User: The target is a DUF4019 domain-containing protein from Novosphingobium: MEYLGSGPIDWLCSAEAFLALVDRDDWAASWQATHKSFQLLNTVDWWAKASEGVRGRVGKPITRRLEKVDFTPAPPNGYWTVTFKARYAKAGDVTETLQMASEDGGWKVTAITVE

The starting antibody Fv, with heavy (HC) and light (LC) chains each numbered sequentially: VH: EVQLQESGPSLVKPSQTLSLTCSVTGDSVTNGYWSWIRKFPGNKLEYMGYINYKGYTYYHPSLKSRISITRDTSKNQYYLQLNSVTTEDTATYYCAREFDFYWGQGTSVTVSS VL: DIVLTQSPATLSVTPGDSVSLSCRASQSVILLLHWYQQKSHESPRLLIKYATNRVSGIPSRFSGSGSGTDFTLSINSVETEDFGMYFCQQITQDPTTFGGGTKLEIK

In silico complex, binder last:
């Protein structure tokens, strides 16, 4: 039997795929890749505007590496917190933290912060 | 606070079935992944399997033919059955909840004639 | 199965020493590795989850590092209550497996 979802790294693959969309400034596609709870609280237009603002402050992404993971066994199916250390052209080193929640047998981004 | 307590016989004869109970307090056995782990003489740990919140089970491949993990949600307990034991099954048996890592105190089981 | 090799098998130290315990995986476990302490006549206690995340209530002298195949548990200034067995566990694939342990003992 598989752990929550289809395999032990499905949530990591989903997080990285989401960030790939963000890295190329595809705000519509990245928004579509988010969990429905994120979409209910945040319009695609808001997401695009907020993301353009962050990109303007931090610059283009240069490198990213996985730094930390943690699982929270909260209802309904738990949450993965996935933390990357990233380097951006203007901001230098930042921490990117994604929260992943289950949806339709997979994992989708339900929150992201850049610090 | 979640607490787990193992109970069962300390001595089992070869070829018999080892039956252990884990009694859970502080949360429902329907919340999480509930596992059995054993520690052999010489400090080797072996993960035996689990029963999860949906009642689905996973068993270690080397034990698959003779292990059963079940639960009784009304008693808030889950169980280990290990059939056809040999002296190689002598170990301390622990019940534990995964992800929160609450462990019982362990129960020592000797398989001997 | 993923094999976890812990070294050294035994580590003899004086209280106040700082030590590092190694766990090496036969294939990448990413960050999905836990560290446990087990003292005589006690159940295992989780110290570090997911390679680096110290569990609440665990003293700050314990820390975990590493990723992929090479992991380290560090104890800064060992105290008398720290002597006992230490185990790593991988949770990337079934069956989840444990290392053979490192015994931390007083010199």

Expert: Every structure and effect described here comes from computational prediction, not measurement.

User: The first mutant combines HC F99D and LC Y50V. HC Phe99 contacts target Tyr3 and Phe71; LC Tyr50 contacts target Val69, Asp70, Phe71 and Trp80. Would predicted recognition suffer?

Expert: Yes, severely: no reliable binding mode emerges. Both replacements remove rings from a largely hydrophobic patch, probably costing close packing, though their effects cannot be separated.

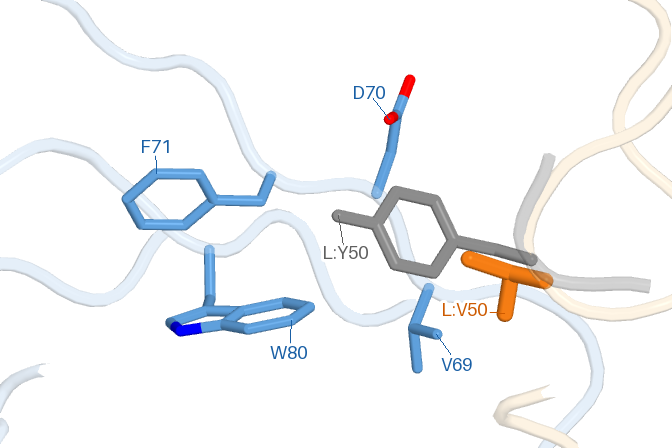
LC Y50V overlaid on the earlier pose by target Val69, Asp70, Phe71 and Trp80, with the old side chain gray, the new orange and the target blue. These views use one predicted model apiece and draw its polar contacts as dashes; some don't hold up in repeat predictions, and the text doesn't count them.

User: Evaluate HC D100Y with LC D94Y. HC Asp100 grazes target Pro73; LC Asp94 has no consistent contact.

Expert: Predicted affinity falls sharply. HC Tyr100 reaches target Phe71 and Pro73, and LC Tyr94 meets target Gly7 and Pro8. But the binder shifts, separating LC Ile30 from target Ile9 and Leu12, and LC Leu31 from target Lys68. Those losses may outweigh the gains.

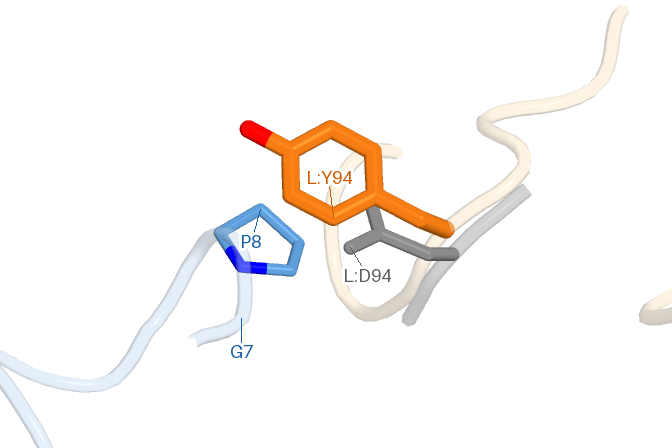
LC D94Y by target Gly7 and Pro8, with the old binder overlaid on the new pose.

User: Would HC E98Q with LC T52S give a firmer predicted hold? HC Glu98 makes no lasting contact, and LC Thr52 brushes target Lys68.

Expert: No, about as firm as before. The pose moves, but neither new residue engages the target, suggesting these conservative replacements are peripheral.

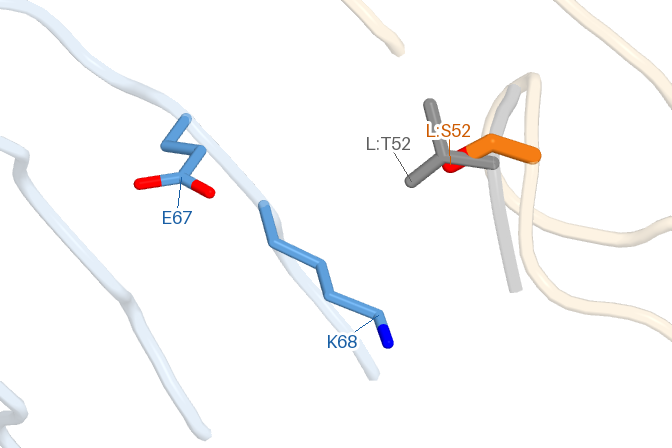
LC T52S near target Glu67 and Lys68.

User: Classify HC Y33N with HC Y56V: enhancing, neutral or detrimental? HC Tyr33 rests against target Tyr3; HC Tyr56 has no regular partner.

Expert: Strongly detrimental in the prediction, leaving no dependable pose. Removing two rings might alter the HC loops, but the contacts don't establish a cause.

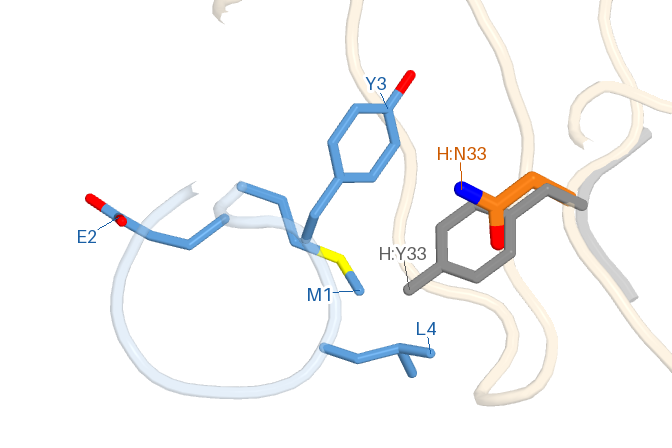
HC Y33N overlaid on the earlier pose near target Met1, Glu2, Tyr3 and Leu4.

User: Neither HC Thr57 nor LC Ile91 steadily touches the target. HC T57E with LC I91W would impair predicted recognition. True?

Expert: Not true; it stays steady. As the pose shifts, LC Trp91 reaches target Pro8 and HC Phe99 gains target Trp80, but LC Ile30 loses target Ile9 and LC Leu31 trades target Val69 for Glu67. These changes plausibly cancel. HC Glu57 stays uninvolved.

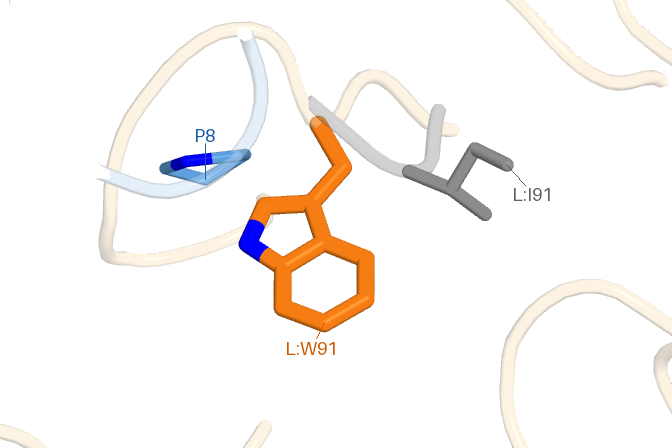
LC I91W beside target Pro8.

User: What do LC T52Y and LC D94L do together? LC Thr52 skims target Lys68, while LC Asp94 lacks a stable contact.

Expert: Predicted affinity drops greatly, and the complex cannot be placed reliably. The old contacts don't explain this, though a bulky ring at LC 52 could crowd the neighboring interface.

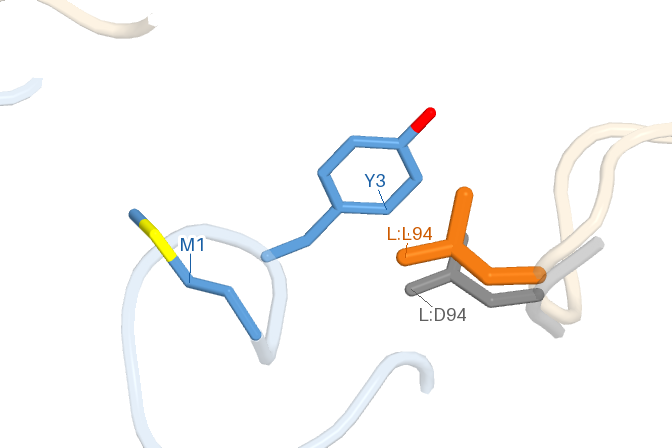
LC D94L overlaid on the earlier pose near target Met1 and Tyr3.

User: Would HC F99Y with LC T96F tighten the modelled grip? HC Phe99 lies against target Tyr3 and Phe71; LC Thr96 has no persistent contact.

Expert: Yes, and this mutant becomes the incumbent. In a shifted pose, HC Tyr99 contacts target Phe71 and Trp80, while LC Phe96 meets target Pro8. Aromatic faces suit both other aromatics and proline rings, so either replacement could contribute.

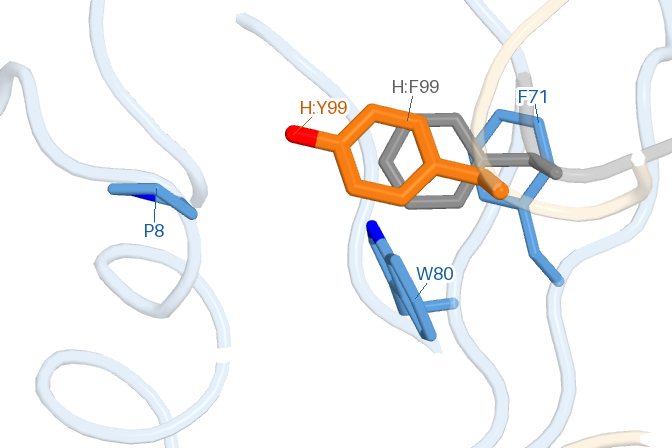
HC F99Y with target Pro8, Phe71 and Trp80, the old binder overlaid on the new pose.

User: How would you classify HC Y33E with LC I91T? In the incumbent, HC Tyr33 no longer holds a target contact, and LC Ile91 just grazes target Pro8.

Expert: Enhancing, by prediction, so both are kept. HC Glu33 has no steady partner and LC Thr91 still only grazes target Pro8, so the contacts leave this gain unexplained.

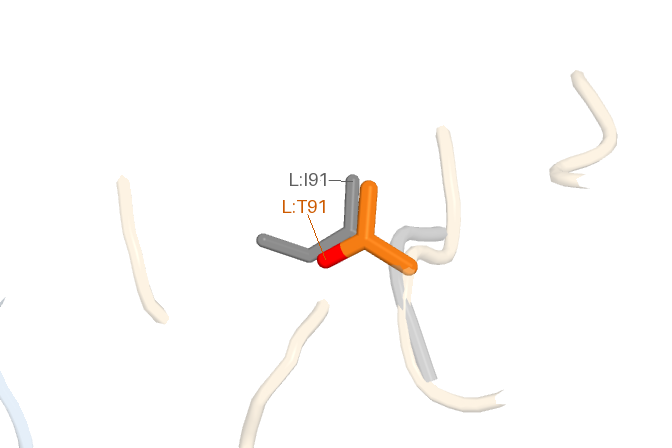
LC I91T, with no target residue close enough to draw.

User: HC Tyr99 sits against target Phe71 and Trp80, and LC Ile30 against target Ile9 and Leu12. HC Y99V with LC I30T would impair predicted recognition. True?

Expert: True, and badly; no credible pose remains. Valine probably cannot span the aromatic pair, and threonine offers less hydrophobic surface than isoleucine. Either could be responsible.

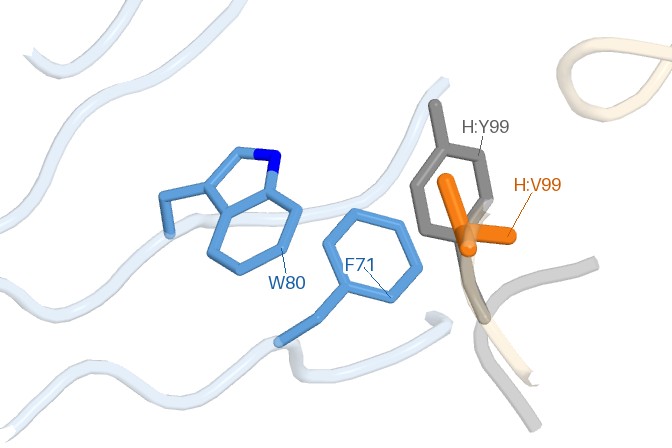
HC Y99V beside target Phe71 and Trp80.

User: Evaluate HC G55E with LC L32M. HC Gly55 is not engaged, and LC Leu32 now contacts target Trp11.

Expert: There is no discernible effect on predicted affinity, so the incumbent stays. LC Met32 touches target Ile9, Trp11 and Trp80, while HC Glu55 finds no partner. Meanwhile HC Tyr53 loses target Asn77 and LC Ile30 loses target Leu12, perhaps offsetting methionine's reach.

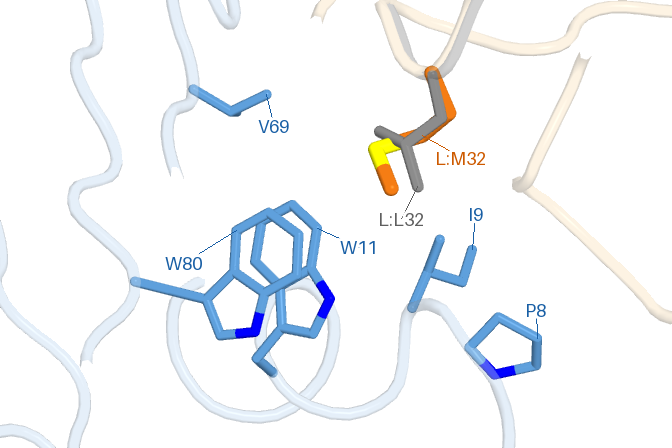
LC L32M among target Pro8, Ile9, Trp11, Val69 and Trp80.

User: Would LC I30Y with LC D94Y hold more firmly in the model? LC Ile30 contacts target Ile9 and Leu12; LC Asp94 brushes target Pro8.

Expert: Yes, giving a new incumbent. LC Tyr30 keeps both partners and LC Tyr94 settles against target Pro8, probably covering more nonpolar surface. LC D94Y fared poorly alongside HC D100Y, so its companion or the surrounding design apparently matters.

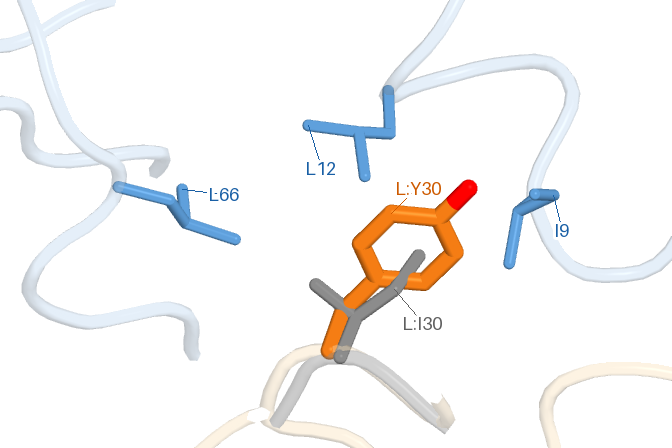
LC I30Y near target Ile9, Leu12 and Leu66.

User: Classify LC L32Y with LC Y94I. LC Leu32 touches target Trp11, and LC Tyr94 leans on target Pro8.

Expert: The prediction is heavily detrimental, with no trustworthy pose. A rigid ring may not fit at LC 32, and isoleucine lacks a flat face to lay against target Pro8. Neither is tested alone.

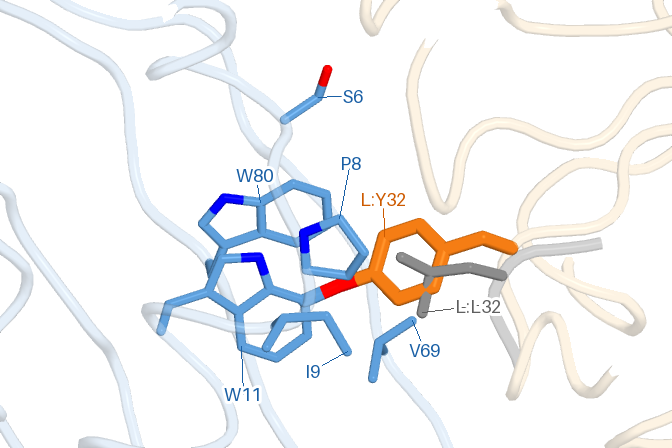
LC L32Y among target Ser6, Pro8, Ile9, Trp11, Val69 and Trp80.

User: LC Leu32 still contacts target Trp11, and LC Gln93 skims target Pro8. Would LC L32M with LC Q93D impair predicted recognition?

Expert: No, it improves, and both carry forward. LC Met32 again reaches target Ile9, Trp11 and Trp80, this time without losses elsewhere; LC Asp93 only skims target Pro8. Flexible methionine plausibly fills this hydrophobic space well, but its earlier pairing was neutral, so it cannot take sole credit.

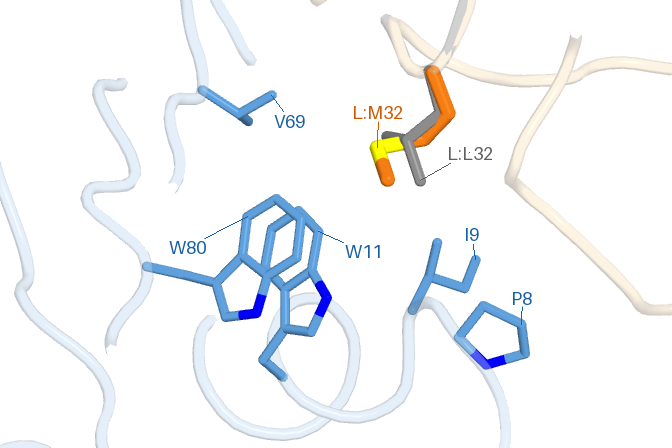
LC L32M surrounded by target Pro8, Ile9, Trp11, Val69 and Trp80.

User: Evaluate HC T30I with LC N53E. HC Thr30 grazes target Pro76. LC Asn53 lies against target Lys68, hydrogen bonding to it and to the target Val69 backbone.

Expert: Predicted affinity decreases. HC Ile30 remains marginal, while LC Glu53 still touches target Lys68 but loses both hydrogen bonds. HC Asp100 also loses target Pro73, and LC Tyr50 loses target Phe71. Glutamate is longer and lacks asparagine's amide donor, which likely matters more than its charge complementing lysine.

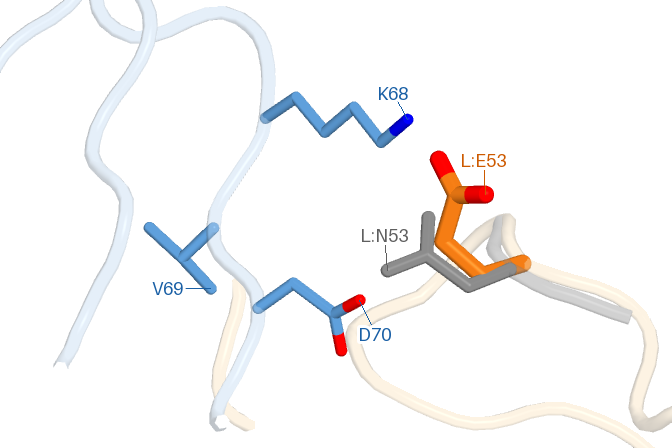
LC N53E beside target Lys68, Val69 and Asp70.

User: Would HC Y50G with HC T57S strengthen the predicted hold? HC Tyr50 has no steady contact, and HC Thr57 brushes target Tyr3.

Expert: No, it is about the same, and neither is kept. HC Gly50 stays unengaged and HC Ser57 lightly touches target Met1 and Tyr3, suggesting this edge contributes little.

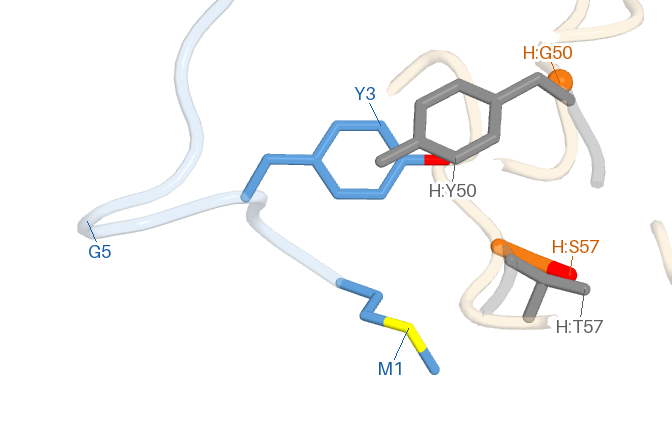
HC T57S and HC Y50G near target Met1, Tyr3 and Gly5.

User: Which design is best overall?

Expert: The incumbent, carrying HC Y33E and F99Y with LC I30Y, L32M, I91T, Q93D, D94Y and T96F. It is predicted to bind far better than the start, with a confidently modelled interface: VH: EVQLQESGPSLVKPSQTLSLTCSVTGDSVTNGEWSWIRKFPGNKLEYMGYINYKGYTYYHPSLKSRISITRDTSKNQYYLQLNSVTTEDTATYYCAREYDFYWGQGTSVTVSS VL: DIVLTQSPATLSVTPGDSVSLSCRASQSVYLMLHWYQQKSHESPRLLIKYATNRVSGIPSRFSGSGSGTDFTLSINSVETEDFGMYFCQQTTDYPFTFGGGTKLEIK

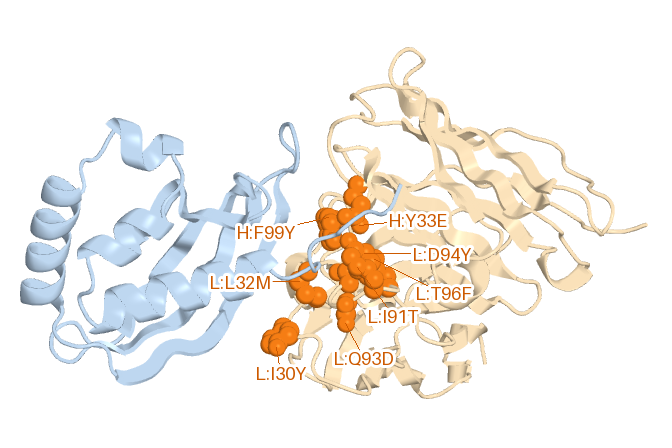
The final complex, target pale blue and binder pale orange, with side chains that differ from the start as orange spheres.

User: What does this target want from a binder?

Expert: The predictions favor aromatics at HC 99 and LC 50 against target Phe71 and Trp80, and at LC 94 and LC 96 against target Pro8. Target Ile9 and Leu12 suit a large hydrophobic side chain such as LC Tyr30, while the space around target Trp11 suits a flexible one such as LC Met32.

Along the target strand, they favor retaining LC Leu31 against Leu66, Lys68 and Val69, the hydrogen bonds of LC Asn53, and the salt bridge from LC Lys49 to target Asp70. HC Asn31, Gly32, Tyr53 and Asp100 cover the target loop from Pro73 to Asn77.

They disfavor shrinking the central aromatics, adding bulk at LC 32, LC 52 or HC 100, and putting glutamate at LC 53. Because replacements come in pairs, these preferences for individual positions remain inferences.